Student: The target is the UPF0235 protein Bpro_1104 from Polaromonas: MATIPPDAPFLRIEKNGDVLVDVHVVPNAAKTQPVGLHGEPGQLALRLRLQVPPVDGKANQALIRWLAHSLGVPQNAITPVRGETSRRKQLRVSAAVASRAAWDDLVAAIPSS

The starting binder is a nanobody: EVQLVESGGGLVQPGGSLTLSCAASGSTSNIALMAWYRQAPGKKRELVAGIFRNGKAFYMDSVKGRFTISRDNAKNSVYLQMNSLRAEDTAVYYCAAYMRPPSNLNEQKVYWGQGTLVTVSS

This is the structural model for those sequences.
Amino acid sequence: MATIPPDAPFLRIEKNGDVLVDVHVVPNAAKTQPVGLHGEPGQLALRLRLQVPPVDGKANQALIRWLAHSLGVPQNAITPVRGETSRRKQLRVSAAVASRAAWDDLVAAIPSS
Amino acid sequence: EVQLVESGGGLVQPGGSLTLSCAASGSTSNIALMAWYRQAPGKKRELVAGIFRNGKAFYMDSVKGRFTISRDNAKNSVYLQMNSLRAEDTAVYYCAAYMRPPSNLNEQKVYWGQGTLVTVSS
């Protein structure tokens, strides 16, 4: 069973050990990087500037590729759940890899102000 | 349980500055993230800035470069330095504390202060 870092409110563990990742995408960025959190109270998502044009279909693959690299897991362990055509997206990271994934790196990549 | 008390709101001219403070008490060792939200009349409450336990900060785009969030862990306090204030910054500002969840649950608990009014008018 994966251990979620305590300061990552955009992550949720499902009963089967999968981890849901909520992301708010800002497309057409010069560089892909997390820049903080976004969302209504109690519905925080990781705010991510994403280096991709705002063209259907490209944002989801770029997000999956970035998240897999950031976590040190294979891309095929990450599947979209919600928000395929929305800036607010939800991804599932398979329980098979979630326990060894580098969850702290998502927070650590946010630039200091 | 956590109690949050904001202070520092007031009336200021455009271009002016204010510092908001939020003092936390209670079970403060379990706070993962402190954040400032604001709510202007007729609008949804929106995230302004937040600061993680390790001191990393983040901001909404419209305040970046003008606002600075900081944290004093010894005093369990969070501050929002607001510079170059604009009429659009007029709102009630709320402090929020996001608690560390239990390791095997997807439950997010958030505590709120009562808010402090900031008015920016020429």
């Amino acid at each position: 069973m994966a251990t979620i870092p305590p300061d990552a409110p955009f992550l949720r563990i499902e009963k089967n050990g999968d981890v849901l990742v909520d992301v708010h995408v800002v497309p057409n960025a010069a560089k892909t990087q997390p820049v903080g959190l976004h969302g209504e109270p109690g519905q925080l998502a990781l705010r991510l500037r994403l280096q991709v044009p705002p063209v259907d279909g490209k944002a989801n693959q770029a997000l999956i590729r970035w998240l897999a690299h950031s976590l040190g897991v294979p891309q095929n362990a990450i599947t979209p759940v919600r928000g395929e055509t929305s800036r607010r997206k939800q991804l599932r990271v398979s329980a098979a890899v979630a326990s060894r994934a580098a969850w702290d790196d998502l927070v650590a990549a946010i630039p200091s102000s | 349980e956590v109690q949050l008390v904001e202070s520092g709101g007031g009336l200021v001219q455009p271009g002016g500055s204010l510092t908001l403070s939020c003092a936390a008490s209670g079970s403060t060792s379990n706070i993962a993230l402190m954040a400032w939200y604001r709510q202007a009349p007729g609008k949804k409450r929106e995230l302004v800035a937040g600061i993680f336990r390790n001191g990393k900060a983040f901001y909404m785009d419209s305040v970046k470069g003008r606002f600075t969030i900081s944290r004093d862990n010894a005093k369990n306090s969070v501050y929002l330095q607001m510079n170059s204030l604009r009429a659009e910054d007029t709102a009630v500002y709320y402090c929020a504390a996001y608690m560390r969840p239990p390791s095997n649950l997807n439950e997010q608990k958030v505590y709120w202060g009562q808010g402090t009014l900031v008015t920016v008018s020429s």

Where do they meet?

Tutor: Every structure and outcome here is computed, with nothing measured. Numbering is sequential along each chain, not by an antibody scheme. The site includes the target's proline-rich loop from I4 to P9, the strand after it, the region from V35 to R49, and the helix end and tail from V107 to S113. All three nanobody CDR loops take part, along with framework residues.

Student: In the first step, is binding impaired by Q to I at position 108?

Tutor: Not at all; it's predicted to be enhanced, and this becomes the current lead. This CDR3 residue gives up a hydrogen bond to the backbone of target P9 but still rests against that proline, whose nonpolar ring plausibly suits isoleucine. Binder R100 also leaves target P6 and gains hydrogen bonds to the target backbone at A8 and L11, while binder A32 picks up P6.

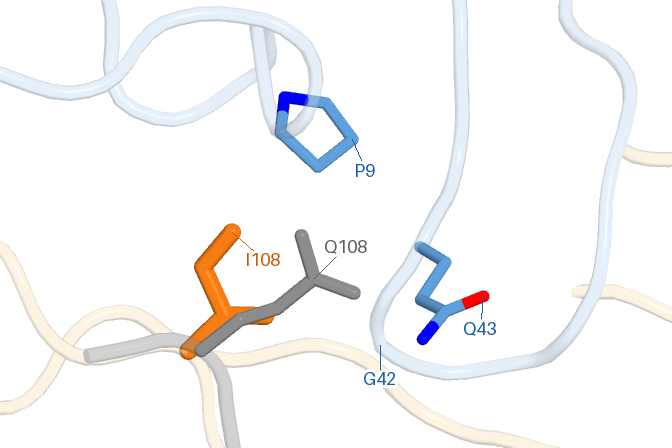
Q to I at position 108 near target P9, with the old side chain gray, the new one orange and target residues blue. The close-ups each come from a single predicted structure, whose polar contacts are dashed; a bond that most other predictions lack is treated as absent in the text.

Student: Would R to H at position 53 be a step backward?

Tutor: Yes, predicted binding worsens sharply. In CDR2, R53 only grazes target P6 and D7, yet the histidine variant has no reliable placement. Such light contacts don't explain so large a loss.

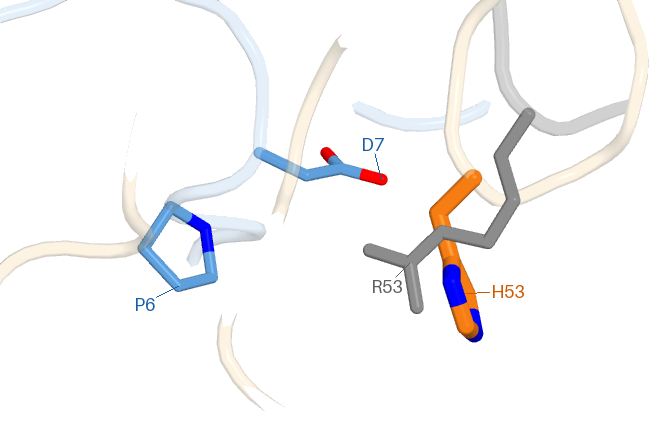
R to H at position 53, near target P6 and D7.

Student: Would F to N at position 58 hurt how the binder sticks?

Tutor: Yes, it's predicted to hurt badly. F58 in CDR2 lies against target G36 and L37, and with asparagine no convincing complex forms. Glycine leaves a flat patch of strand that a ring probably covers better than a small polar amide.

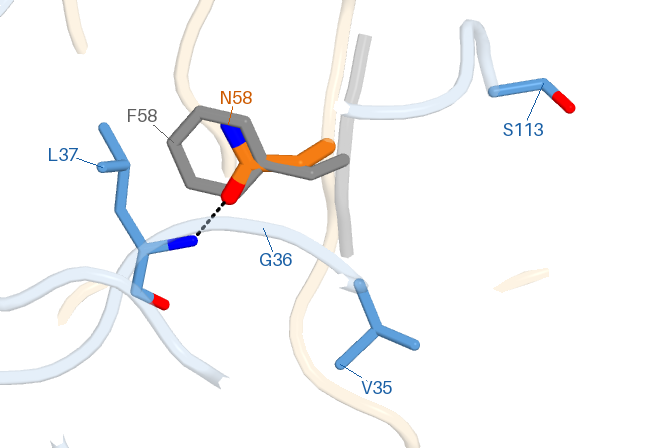
F to N at position 58, near target G36 and L37.

Student: Is binding impaired by K to W at position 56?

Tutor: Yes, severely, in the prediction. K56 in CDR2 hydrogen-bonds to the target backbone at A108 and I110, where a helix ends and exposed carbonyls tend to welcome a positive charge. Bulky, neutral tryptophan presumably cannot substitute, and the binder's position becomes uncertain.

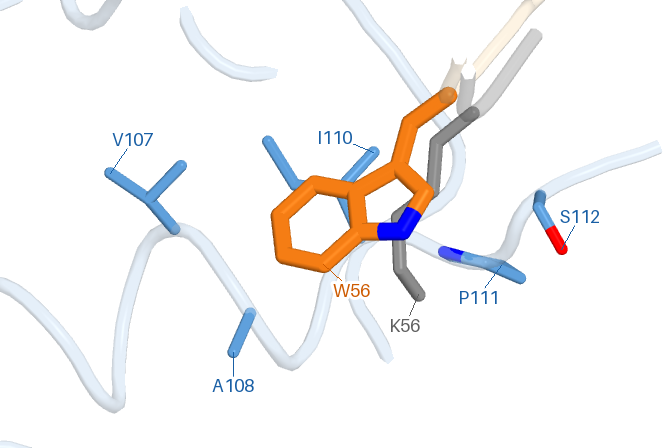
K to W at position 56, near target V107, A108 and I110.

Student: Would R to G at position 53 set the binder back?

Tutor: Yes, modelled binding is far worse, with no dependable pose. Arginine's slight touch on target P6 and D7 again leaves this unexplained, though both glycine and histidine may forfeit an attraction to the negative D7.

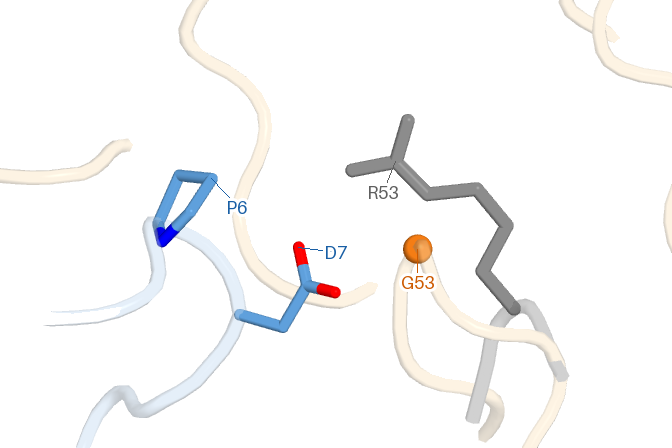
R to G at position 53, near target P6 and D7.

Student: Would Y to W at position 98 hurt the binder's hold?

Tutor: No, it's predicted to help greatly, and it joins I108 in the current lead. This CDR3 residue keeps its contacts with target P41 and L44, reaches P9, and hydrogen-bonds to the P41 backbone. The broader ring and its NH donor seem well matched to these prolines. Binder L33, Y37 and K56 also gain packing against target L37, E40 and I110, respectively.

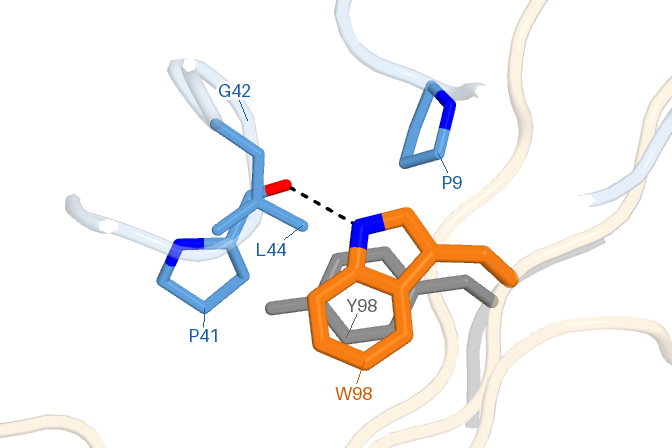
Y to W at position 98, near target P9, P41 and L44.

Student: Is binding impaired by N to L at position 106?

Tutor: No, it's predicted to be preserved, and the current lead stays. Either side chain at this CDR3 position leans on target I13, so extra hydrophobicity apparently buys nothing.

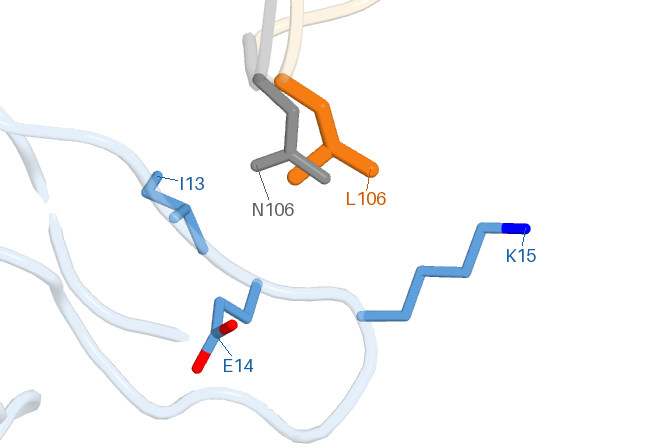
N to L at position 106, near target I13, E14 and K15.

Student: Would N to G at position 30 be a step backward?

Tutor: No, the prediction is more like standing still, so the mutation isn't kept. Neither residue at this CDR1 position makes lasting contact with the target.

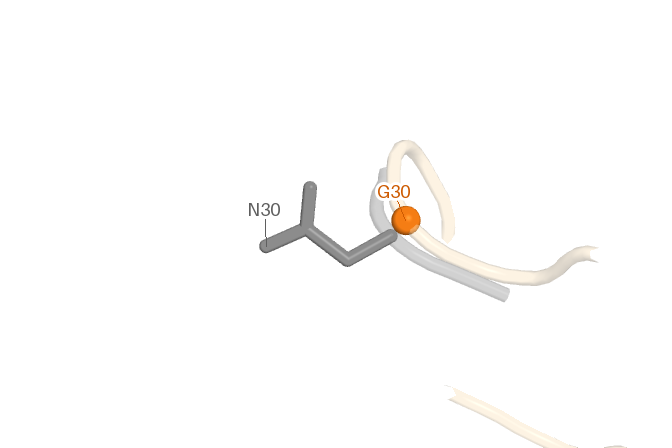
N to G at position 30, with no target residue close enough to draw.

Student: Would N to G at position 106 hurt how the binder sticks?

Tutor: No, little effect is expected, and the current lead is unchanged. Glycine drops the contact with target I13, but binder L105 takes it up, perhaps compensating. Binder W98 also loses touch with target P9, without evident net cost.

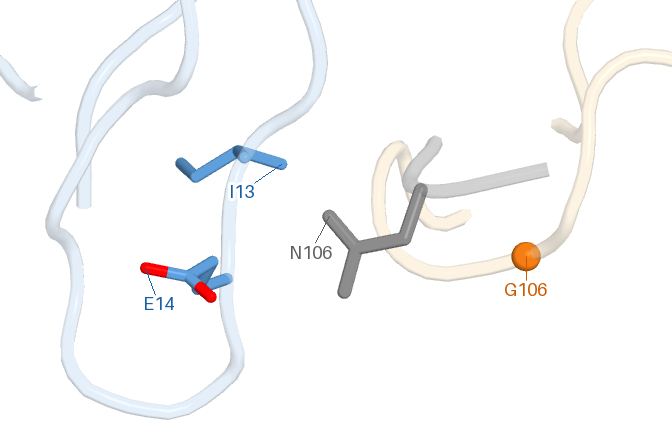
N to G at position 106, near target I13 and E14.

Student: Is binding impaired by S to D at position 103?

Tutor: No, computed binding is about the same, so serine stays. Neither residue at this CDR3 position steadily engages the target, which may be why the charge is tolerated. Binder L105 gains contact with target I13, to no clear benefit.

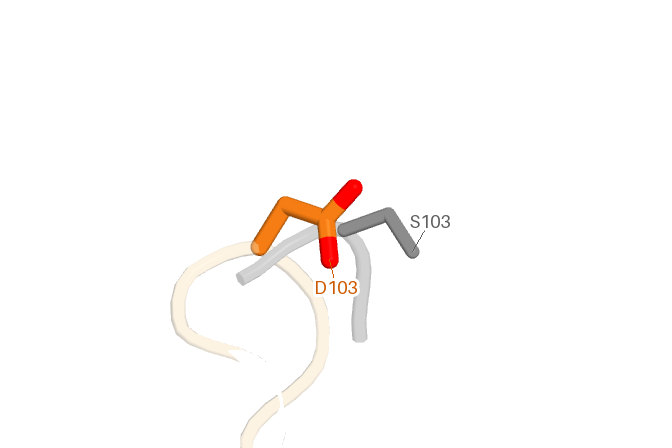
S to D at position 103, with no target residue close enough to draw.

Student: Would F to Y at position 52 be a step backward?

Tutor: Yes, predicted binding worsens greatly. F52 in CDR2 nestles among target D7, L37, V107 and I110, whereas the tyrosine variant cannot be placed with confidence. This mostly nonpolar pocket may lack room or a partner for the added hydroxyl.

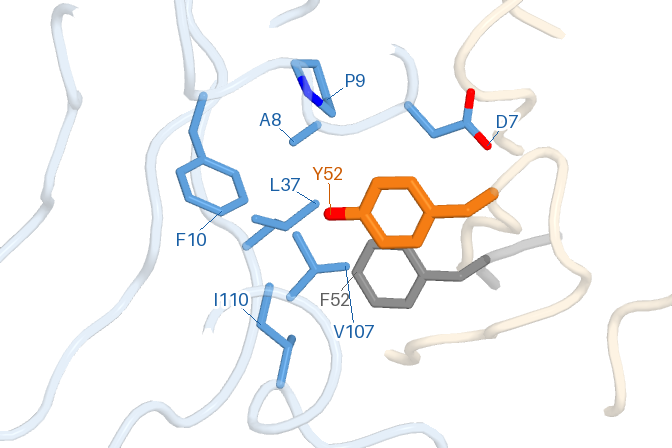
F to Y at position 52, near target D7, L37, V107 and I110.

Student: Would R to E at position 100 hurt the binder's grip?

Tutor: Yes, it's predicted to hurt a great deal. R100 in CDR3 lies against target I4 and hydrogen-bonds to the backbone of A8 and L11. Glutamate's shorter, negative side chain cannot donate to carbonyls, which may be why no credible complex emerges.

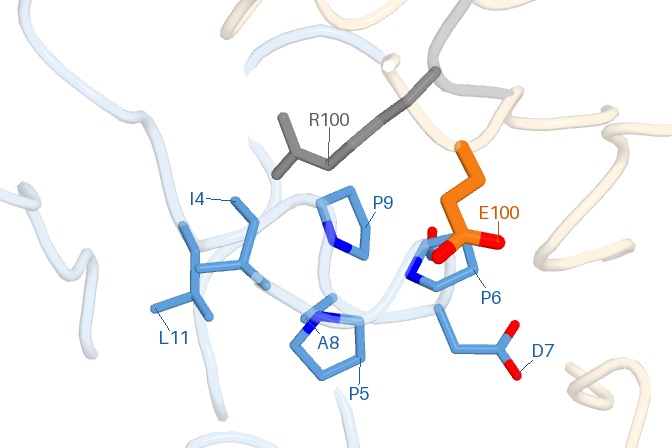
R to E at position 100, with the variant laid onto the earlier design's pose near target I4, A8 and L11.

Student: Is binding impaired by F to V at position 58?

Tutor: Yes, it's predicted to be heavily impaired, with no settled pose. Valine is nonpolar but probably too short to cover target G36 and L37 as the ring does. Hydrophobicity alone seems insufficient.

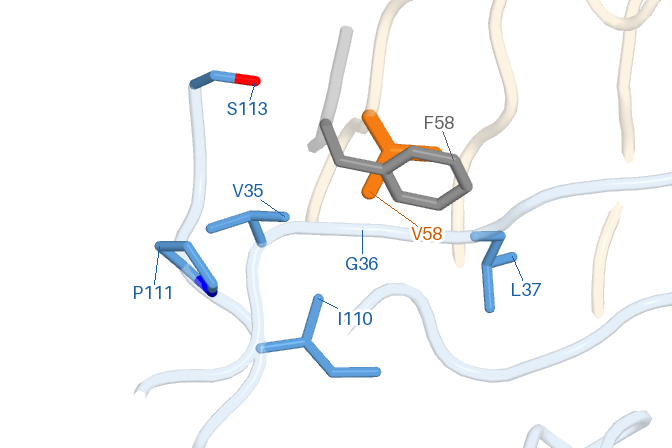
F to V at position 58, near target V35, G36 and L37.

Student: Would F to N at position 52 set the binder back?

Tutor: Yes, expected binding falls steeply, and the docking becomes unreliable. Asparagine likely underfills the space among target L37, V107 and I110 while bringing a polar group into oily surroundings.

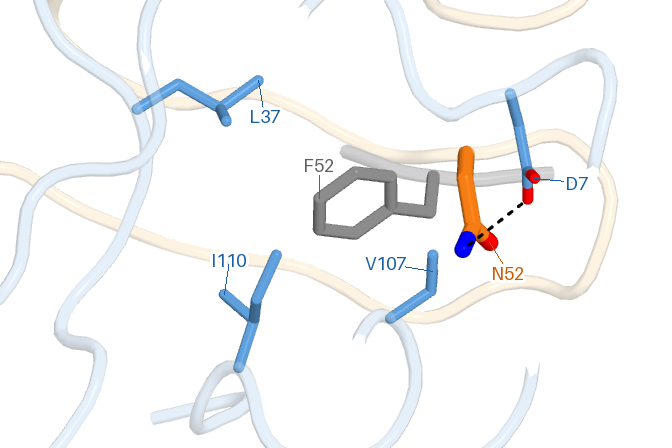
F to N at position 52, near target D7, L37, V107 and I110.

Student: Would F to L at position 52 hurt how it sticks?

Tutor: Yes, a large loss is predicted, again without a trustworthy pose. Leucine matches the nonpolar character of target L37, V107 and I110, so the pocket appears to need phenylalanine's size and flat shape too.

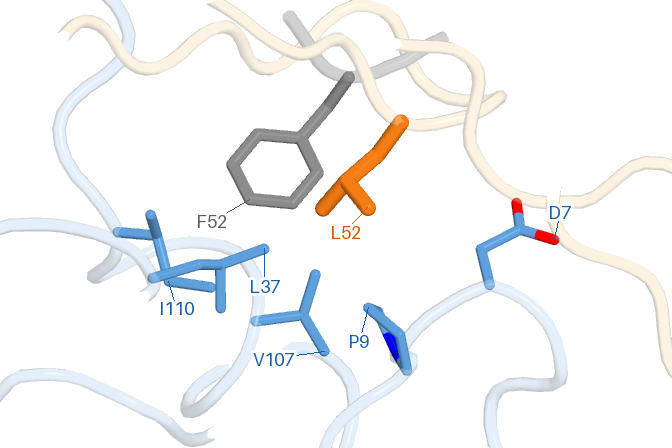
F to L at position 52, near target P9, L37, V107 and I110.

Student: Is binding impaired by F to S at position 58?

Tutor: Yes, modelled binding is much weaker, and no clear arrangement emerges. Small, polar serine presumably leaves target G36 and L37 without the cover the ring provides.

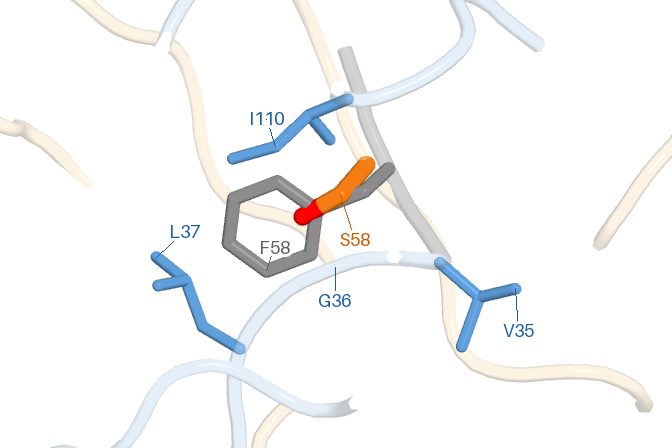
F to S at position 58, near target G36, L37 and I110.

Student: Would K to M at position 56 be a step backward?

Tutor: Yes, a big one in predicted binding. In the current lead, lysine touches target I110 and hydrogen-bonds to the backbone of V107, A108 and I110. Methionine rests against target A108 and S112 but makes none of those bonds. Its length is similar, which points to lysine's charged tip as the important part.

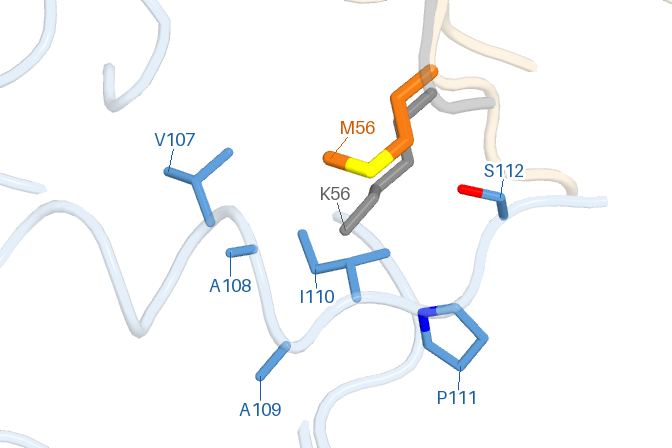
K to M at position 56, near target V107, A108, I110 and S112.

Student: Would W to F at position 98 hurt the binder's hold?

Tutor: Yes, it's predicted to hurt severely. Phenylalanine retains target P41 and L44 but loses P9 and the bond to the P41 backbone. Binder L33 also loses its backbone hydrogen bond to target D7 and its packing with L37, and binder Y37 parts from target E40. Since the P9 contact disappears harmlessly in an earlier step, the other losses may matter more.

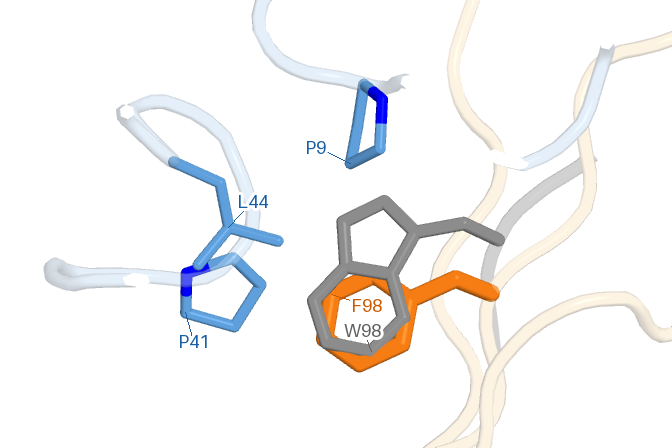
W to F at position 98, near target P9, P41 and L44.

Student: Is binding impaired by F to H at position 58?

Tutor: Yes, strongly, according to the prediction, and the pose is left in doubt. Histidine offers target G36 and L37 a flat ring, but apparently one too small or polar to replace phenylalanine.

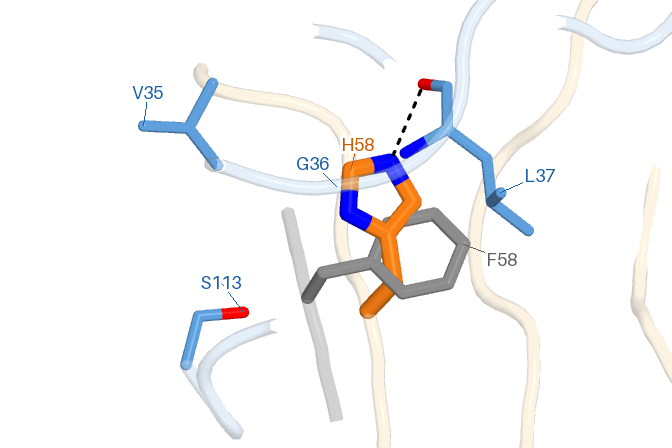
F to H at position 58, near target G36, L37 and S113.

Student: Which design comes out best overall?

Tutor: The one combining Q to I at position 108 with Y to W at position 98: EVQLVESGGGLVQPGGSLTLSCAASGSTSNIALMAWYRQAPGKKRELVAGIFRNGKAFYMDSVKGRFTISRDNAKNSVYLQMNSLRAEDTAVYYCAAWMRPPSNLNEIKVYWGQGTLVTVSS

It is predicted to bind far better than the start, with moderate confidence in the modelled interface.

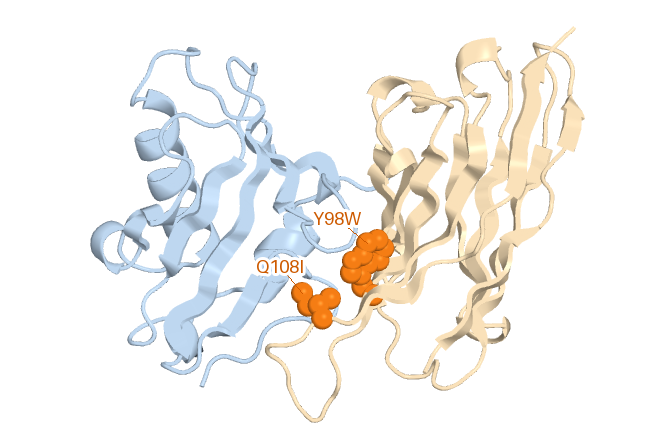
The whole final complex, with the target pale blue, the binder pale orange and the mutated side chains W98 and I108 as orange spheres.

Student: What does this target want from a binder?

Tutor: The predictions favor nonpolar surface against its prolines and hydrogen-bond donors aimed at its backbone. In the binder's CDR3, that means tryptophan at 98 for target P41 and L44, isoleucine at 108 beside target P9, and arginine at 100 for the target backbone at A8 and L11.

In CDR2, they favor phenylalanine at 52 among target L37, V107 and I110, phenylalanine at 58 over target G36 and L37, and lysine at 56 at the target's helix end. Arginine at 53 is also preferred, for less clear reasons.

They argue against shrinking the binder's rings at 52, 58 or 98, adding polarity at 52 or 58, or giving up the positive side chains at 53, 56 and 100. Even conservative swaps can be costly. Binder positions 30, 103 and 106 tolerate the mutations tried, but with no predicted gain.